# Nanobody mutations against a RelE/ParE family toxin

## The starting design

The starting design was a 112-residue nanobody (VHH) with no well-defined position on its target, a RelE/ParE family toxin from a bacterial type II toxin-antitoxin system. All structures were generated by modelling, and effects on binding were predicted from those structures rather than measured.

Target sequence: MVFIETSVFTRQIIELLDDDEYQALQTELMINPAKGDLIKEGGGIRKVRCAAKGKGKSGGIRVIYYWLCEDGQILMLLAYPKSAQDNLTDQQTAVLRNLVKDLSHHGSHLVR

Starting nanobody: EVQLVESGGGLVQAGGSLRLSCVASGIDISNATIAWYRQPPGNERDWVATINPEKIKYADSVKGRFTVSRDNAKNTLYLQMNSLEPEDTATYYCWDILLSIWGQGTLVTVSS

The two are predicted to dock like this:
């Protein structure tokens, strides 16, 4: 399983989860890449909920990702705290849908 | 080149009011999701409020005292802070979820 992170995701996840929490999320997605809910009109992007112990009552986060194919690529697109926003807006969904569409056209460069 | 620039901070007595501005460039705030955060001296950033095209959400600690609004013609968000308390002393930031970029912040000091 190869995890490919956007630069935005990398900046966000460092602030939101410690290393053990992020490793646990990656393990869950390796076991079940379809765990996250499909986002309506998202072109295949998914939202998964993840707990972050360091934030107490507002410690939940949302991770947006795309399961590129069953042979083991996951694009980690966006992460944000639940307190700031639960669901993507239609505009945010459209931006991420287009990003995934562009990356999928270049799928061979995503293999590590 | 997206920028968020906060202004309007200053020194105010407890019970007073202050209005902060967040001027955006490079994005259209009418469609953006922007959050207000604050960082008290020596502490981590705390979520204050989020505005997107659909709704506005507030942290429990500021509900009824703080109001977020926007002026689409000026591409500017406002944070109206009323009934200020010493615990509201912090550097206030606006933050865009998709870009994960912070402004420079504006300092608010509430004296007793």
């Amino acid at each position: 399983m190869v995890f490919i992170e956007t630069s935005v995701f990398t900046r966000q996840i460092i602030e939101l989860l410690d290393d053990d929490e992020y490793q646990a999320l990656q393990t869950e997605l390796m076991i079940n890449p379809a765990k996250g809910d499909l986002i309506k009109e998202g072109g295949g992007i998914r939202k998964v909920r993840c707990a972050a112990k360091g934030k107490g009552k507002s410690g939940g986060i949302r991770v947006i990702y795309y399961w590129l194919c069953e042979d083991g690529q996951i694009l980690m697109l966006l992460a944000y705290p639940k307190s700031a926003q639960d669901n993507l807006t239609d505009q945010q969904t459209a931006v991420l849908r287009n990003l995934v569409k562009d990356l999928s056209h270049h799928g061979s460069h995503l293999v590590r | 080149e997206v920028q968020l620039v906060e202004s309007g901070g200053g020194l105010v007595q407890a019970g007073g009011s202050l209005r902060l501005s967040c001027v955006a460039s490079g994005i259209d705030i009418s469609n953006a999701t922007i959050a207000w955060y604050r960082q008290p001296p020596g502490n981590e950033r705390d979520w204050v409020a989020t505005i997107n095209p659909e709704k506005i959400k507030y942290a429990d600690s500021v509900k009824g005292r703080f109001t977020v609004s926007r002026d689409n013609a000026k591409n500017t968000l406002y944070l109206q802070m009323n009934s200020l308390e010493p615990e509201d002393t912090a550097t206030y930031y606006c933050w865009d979820i998709l870009l994960s970029i912070w402004g420079q912040g504006t300092l608010v000091t509430v004296s007793s």

Residues are numbered sequentially along each chain, without an antibody numbering scheme. Each step introduced one or more mutations into the template, meaning the best design so far, and was judged against it. All mutations were in the nanobody's binding loops, CDR1, CDR2 and CDR3.

## Positions 50 and 98

The first step, Thr50Tyr in CDR2, decreased predicted affinity. It replaced a small, branched hydroxyl side chain with a long aromatic one. Neither version had a reliable placement on the toxin, so no contact could account for the decrease, and the starting design remained the template.

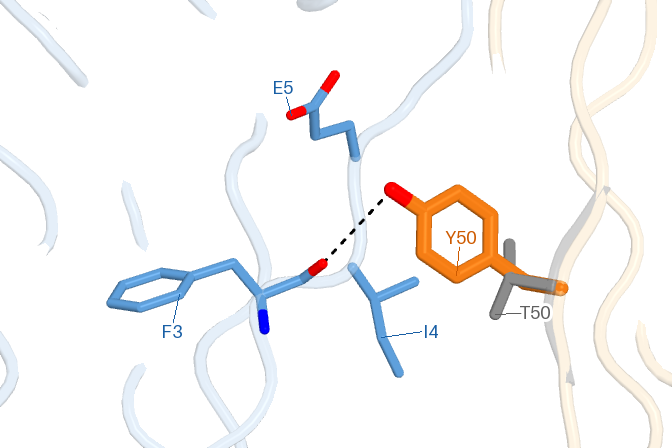
Thr50Tyr near target Phe3, Ile4 and Glu5, with the old binder laid onto the new pose, the old side chain in gray, the new one in orange and target residues in blue. Dashes in these pictures mark polar contacts in a single prediction; some don't hold up in repeat predictions, and the text doesn't count them.

With Leu98Ile in CDR3, computed binding went down. The mutation kept the size and hydrophobicity of the side chain but moved its branch point next to the backbone. The complex was still poorly defined, leaving the structural cause unknown.

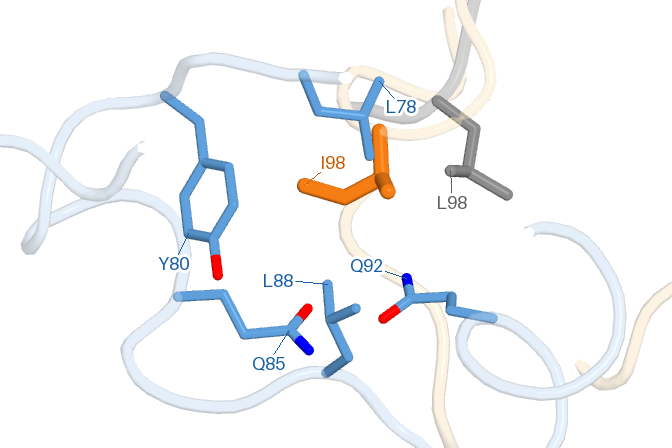
Leu98Ile with target Leu78, Tyr80, Gln85, Leu88 and Gln92.

Thr50Met, back in CDR2, lowered predicted affinity. Methionine offered a flexible, nonpolar chain in place of the threonine hydroxyl, but the nanobody again found no definite position. Neither larger residue tried at position 50 had helped, and threonine was retained.

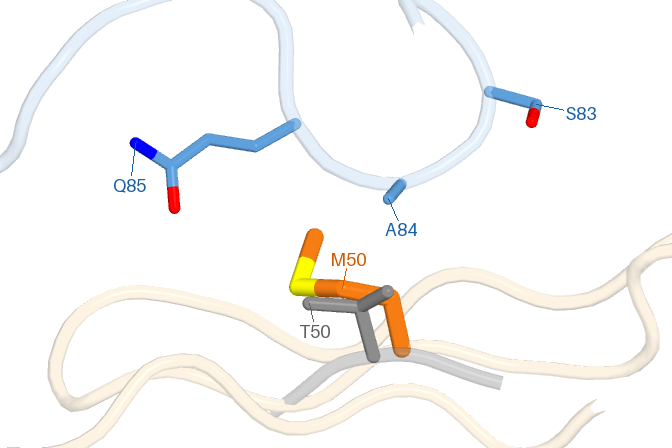
Thr50Met with target Ser83, Ala84 and Gln85.

## CDR3 and its neighboring loops

The next step combined Thr33Leu in CDR1 with Trp95Leu, Ile97Gln and Ser100His in CDR3, and computed binding went down. The set removed two hydroxyl groups and a large aromatic ring, and made position 97 polar. With four simultaneous mutations and no dependable model of the interface, the loss could not be assigned to any one of them.

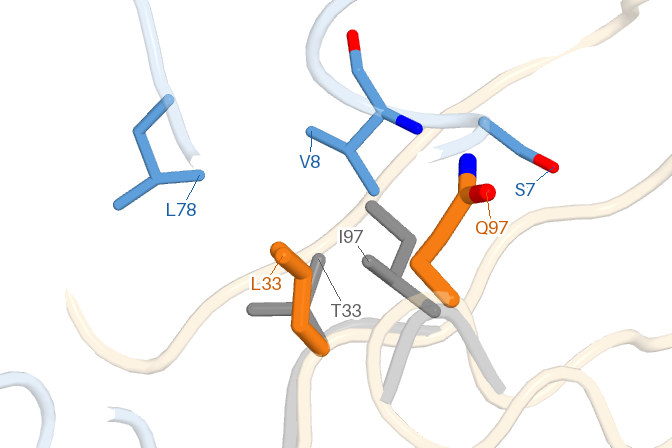
Ile97Gln and Thr33Leu with target Ser7, Val8 and Leu78, the old binder laid onto the new pose.

Asn31Asp in CDR1, Asn52Asp in CDR2, and Ile97Thr and Ser100Arg in CDR3 together decreased predicted affinity. They added two negative charges and one positive charge, and put a smaller, polar residue at position 97. The placement stayed uncertain, so there was no evidence that any new charge had found a partner.

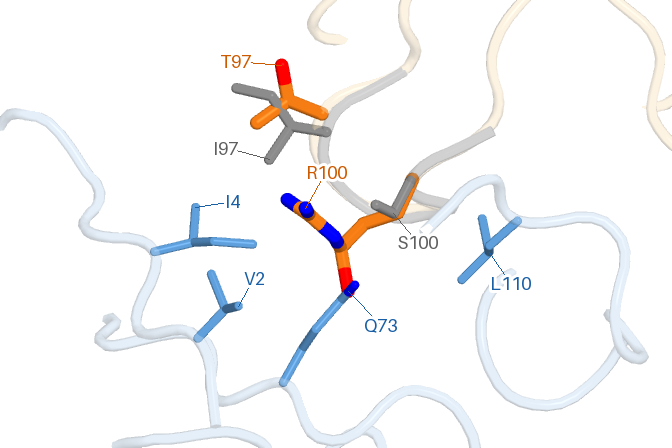
Ser100Arg and Ile97Thr with target Val2, Ile4, Gln73 and Leu110, the old binder laid onto the new pose.

When Ser100Arg was tested alone, computed binding also went down. A long, positively charged side chain was therefore unfavorable at this CDR3 position in the starting design, even without the other three mutations. The models were too uncertain to show why.

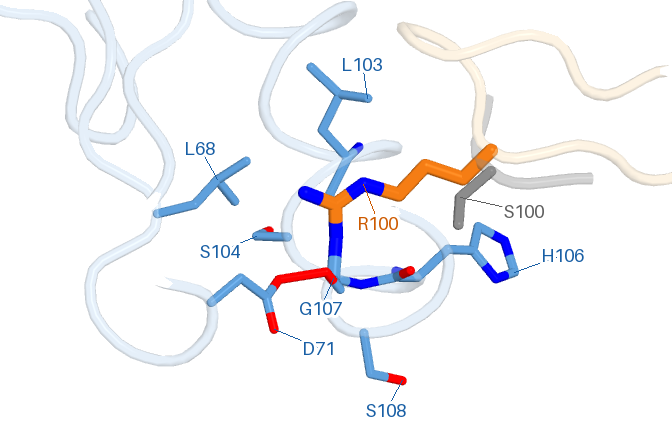
Ser100Arg with target Leu68, Asp71, Leu103, Ser104 and His106, the old binder laid onto the new pose.

Leu99Lys, one residue earlier in CDR3, led to a decrease in predicted affinity. It exchanged a hydrophobic side chain for a charged one, and no clear interface emerged. Adding a positive charge had now been unhelpful at two adjacent positions, although no contacts explained either result.

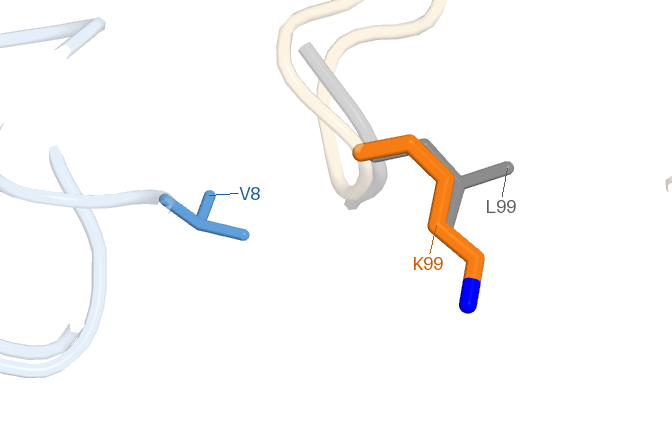
Leu99Lys with target Val8.

A step comprising Asn31Tyr in CDR1, Lys57Arg in CDR2, and Ile97Val and Ser100Ala in CDR3 sent computed binding down. Apart from the aromatic ring at position 31, these were conservative substitutions. The nanobody's position remained unresolved and the individual effects could not be separated, so the starting design was still the template.

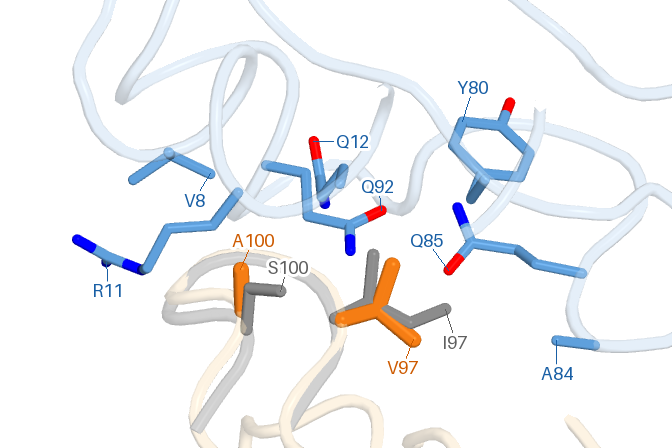
Ile97Val and Ser100Ala with target Val8, Arg11, Gln12, Tyr80, Ala84, Gln85 and Gln92.

## Position 31 and the CDR3 side chains

Asn31Ile in CDR1 increased predicted affinity, and the variant became the template. Whereas the asparagine version had no settled placement, this one adopted a well-defined pose in which Ile31 rested against Gln91, a helix residue of the target. Glutamine has a polar tip but a nonpolar stem, and that stem plausibly suited an aliphatic partner.

The pose also revealed how the other loops were arranged. In CDR3, Ile97 lay against target Tyr80 and Gln85, Leu98 against Leu78, Gln92 and Val95, and Ser100 against Gln12. In CDR2, Lys57 formed a hydrogen bond to the backbone of target Ser83. The single contact of Ile31 may thus have helped stabilize an arrangement that involved all three loops.

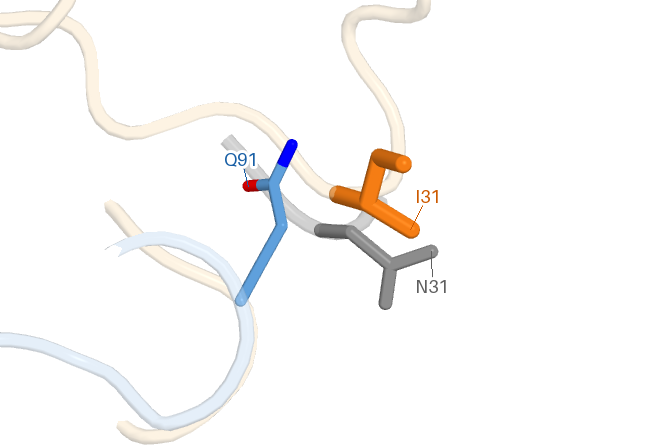
Asn31Ile with target Gln91.

On this template, Leu98Val caused a large decrease in predicted affinity. Nanobody Leu98 had bridged Leu78, on a target strand, and the helix residues Gln92 and Val95. With valine, the whole complex became uncertain again. Valine is shorter and branches next to the backbone, so it probably could not fill the same space. The earlier decrease with isoleucine, which also branches there, suggested that shape mattered as well as length.

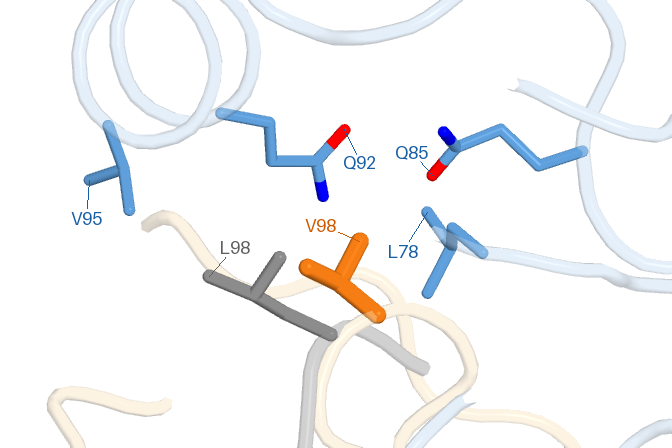
Leu98Val with target Leu78, Gln85, Gln92 and Val95.

Lys57Arg in CDR2 was then combined with Ile97Trp, Leu98Ile and Ser100Ala in CDR3, and computed binding went down sharply. All four original residues had touched the target, with Ile97 also making a hydrogen bond from its backbone to target Gln12. The variant had no reliable pose. The bulk of tryptophan or the altered branching at position 98 could have disturbed the packing, but this step did not isolate a cause.

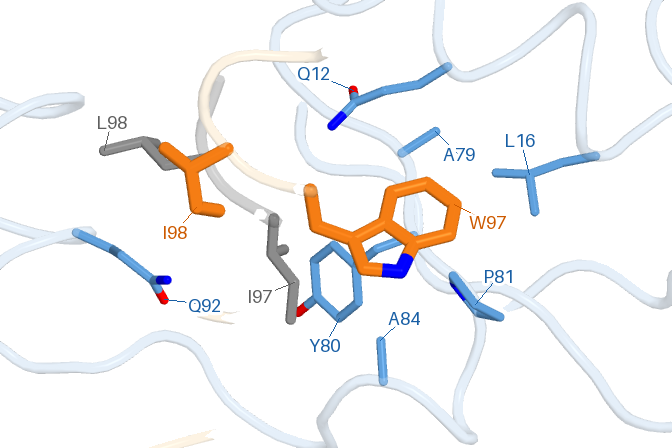
Ile97Trp and Leu98Ile with target Gln12, Leu16, Ala79, Tyr80, Pro81, Ala84 and Gln92.

After Ile31Asp in CDR1, predicted affinity decreased. The isoleucine that had packed against target Gln91 was gone, and the model no longer placed the nanobody with confidence. Aspartate resembles the original asparagine in size and polarity, and neither had supported a defined complex. This was consistent with a preference for an aliphatic side chain here, and Ile31 was kept.

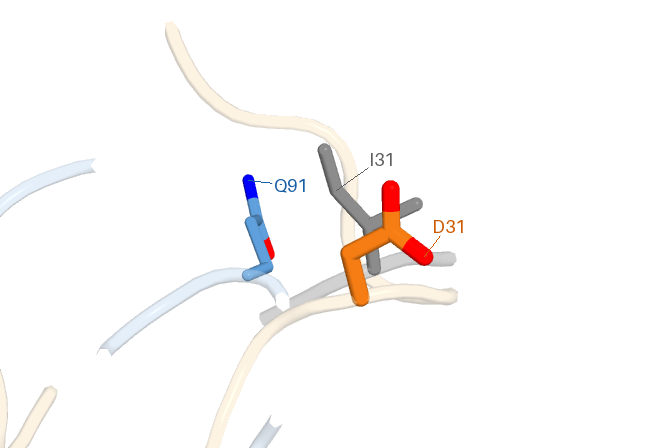
Ile31Asp with target Gln91.

## CDR3 against the target strand

Ile97Leu produced a large increase in predicted affinity and was carried forward. Nanobody Leu97 preserved the backbone hydrogen bond to target Gln12 and the packing against Tyr80 and Gln85, while also reaching Leu78. Elsewhere, the framework residue Trp47 lost its contact with target Ala84.

Leucine and isoleucine have the same atoms, so the gain pointed to shape. Branching one carbon farther from the backbone probably let leucine fit across both strand residues, Leu78 and Tyr80, covering more of their nonpolar surface.

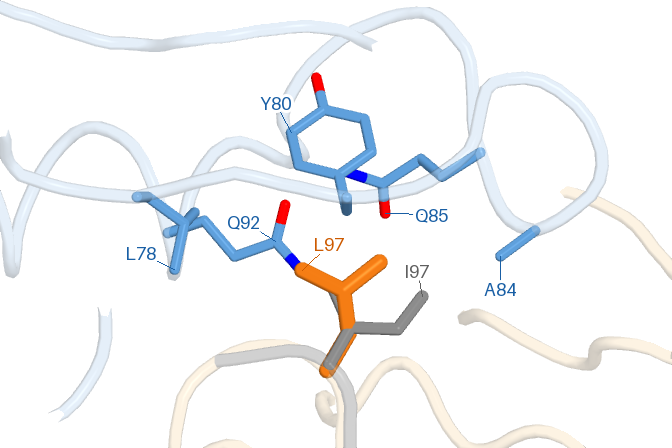
Ile97Leu with target Leu78, Tyr80, Ala84, Gln85 and Gln92.

Leu98Met left computed binding essentially unchanged. In the current template, Leu98 touched target Leu78 and Gln92. Methionine kept both contacts and extended to Val95 and Leu96 on the helix, but the wider reach brought no clear benefit, perhaps because a flexible chain costs more to hold in place. Like leucine, and unlike valine or isoleucine, methionine is unbranched next to the backbone, which may explain why it was tolerated. The template kept Leu98.

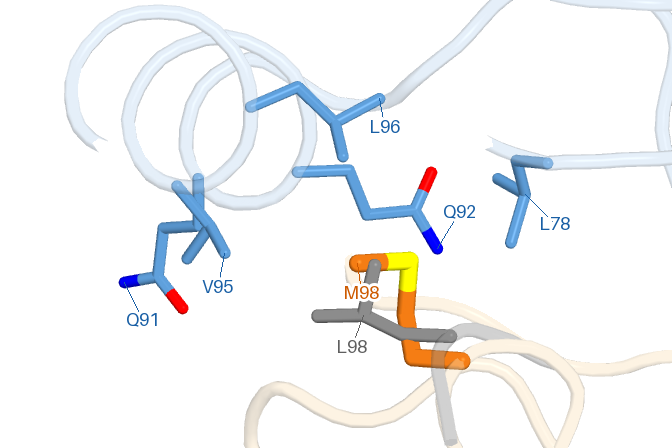
Leu98Met with target Leu78, Gln91, Gln92, Val95 and Leu96.

## The polar contacts and surrounding positions

Thr33Trp in CDR1, Thr50Ile in CDR2, and Leu97Met and Leu99Met in CDR3 together decreased predicted affinity by a large margin. In the template, Thr33 had formed hydrogen bonds to target Gln85 and Gln92, while Thr50 had packed against Ala84 and bonded to its backbone. Leu97 had covered the strand, and the backbone of Leu99 had bonded to target Arg11.

The variant could not be placed reliably. Replacing both threonines with larger, hydrophobic residues removed two hydroxyl groups from a polar part of the interface, which was a plausible cause. Contributions from the two methionines could not be excluded.

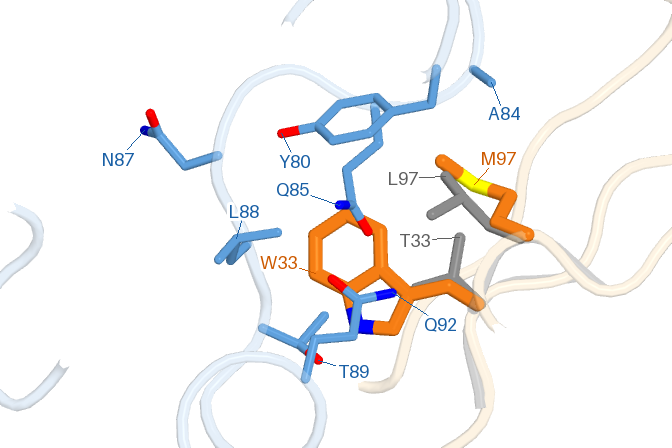
Leu97Met and Thr33Trp with target Tyr80, Ala84, Gln85, Asn87, Leu88, Thr89 and Gln92, the two designs superposed.

With Asp28Ser in CDR1, Lys55Glu in CDR2, and Leu98Met and Leu99Thr in CDR3, computed binding went up, and all four entered the template. Positions 28 and 55 had no persistent contact with the target before or after. Met98 added target Val95 to the Leu78 and Gln92 contacts of leucine. Thr99 preserved the hydrogen bond to target Arg11, which came from the nanobody backbone and so did not require a leucine side chain.

Two unmutated CDR2 residues also gained contacts: Asn52 formed a hydrogen bond to target Gln85, and Glu54 packed against Thr89. A small adjustment of CDR2 may therefore have contributed. No single mutation could be credited, and Leu98Met had been neutral on its own.

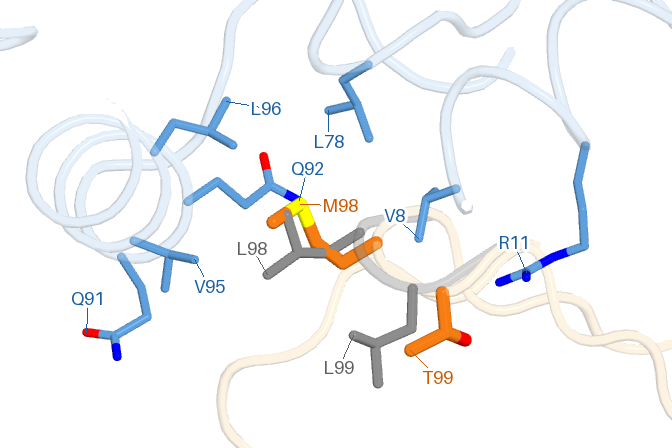
Leu98Met and Leu99Thr with target Val8, Arg11, Leu78, Gln91, Gln92, Val95 and Leu96.

Thr50Pro in CDR2 drove computed binding far down. Threonine had both packed against target Ala84 and formed a hydrogen bond to its backbone, whereas the proline variant had no well-defined pose. Proline lacks the hydroxyl and restricts the nanobody's own backbone, and either effect could have been responsible. Tyrosine and methionine had also been unfavorable here in the starting design, consistent with a need for a small hydrogen-bonding side chain.

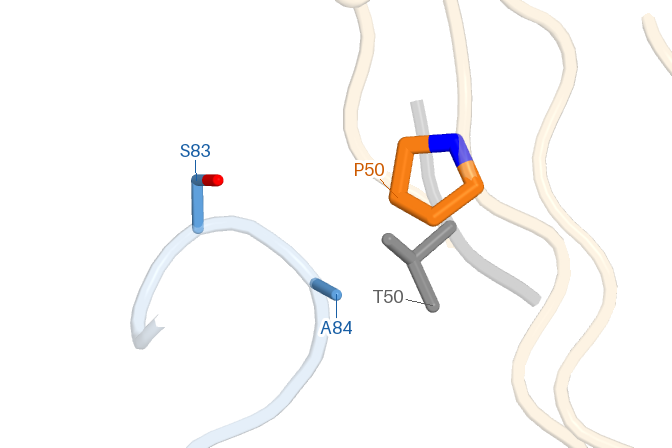
Thr50Pro with target Ser83 and Ala84.

## The resulting complex

The best design overall carried Asp28Ser, Asn31Ile, Lys55Glu, Ile97Leu, Leu98Met and Leu99Thr. Its predicted affinity was far higher than that of the starting design, and its interface was modelled with confidence.

Best design: EVQLVESGGGLVQAGGSLRLSCVASGISISIATIAWYRQPPGNERDWVATINPEEIKYADSVKGRFTVSRDNAKNTLYLQMNSLEPEDTATYYCWDLMTSIWGQGTLVTVSS

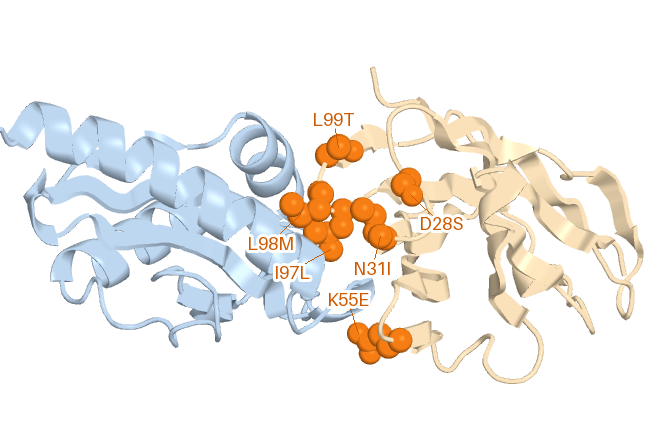
The whole final complex, with the target in pale blue, the nanobody in pale orange and the side chains that differ from the start as orange spheres.

## What the target wants from a binder

The predictions favored a shape-matched hydrophobic pair in CDR3, supported by an aliphatic contact in CDR1. Position 97 did best as leucine, spanning target Leu78, Tyr80 and Gln85. Position 98 accepted leucine or methionine between Leu78 and the helix bearing Gln92 and Val95. At position 31, isoleucine against target Gln91 was preferred to asparagine or aspartate.

Around this core, the models favored keeping the hydrogen-bonding residues. Nanobody Thr33 bonded to target Gln85 and Gln92, Asn52 to Gln85, Thr50 to the backbone of Ala84, and Lys57 to the backbone of Lys82 and Ser83. The nanobody backbone at positions 97 and 99 engaged target Gln12 and Arg11, respectively. Trp47, Trp95 and Ser100 added packing against target Ser83, Ala84 and Gln12, in that order. Nanobody Glu54 touched Thr89 and bonded to the backbone of Asp90, though it also lay near that residue's like charge. Of these supporting positions, only 50, 99 and 100 were ever mutated alone, so the needs of the others were less certain.

The predictions argued against valine or isoleucine at position 98, aspartate at 31, and proline or bulky residues at 50. Lysine at 99 and arginine at 100 were also disfavored, though they were tested only before a defined pose had appeared. At positions 97 and 98, hydrophobicity alone was not enough: the models favored side chains long enough to reach the target and unbranched next to the backbone.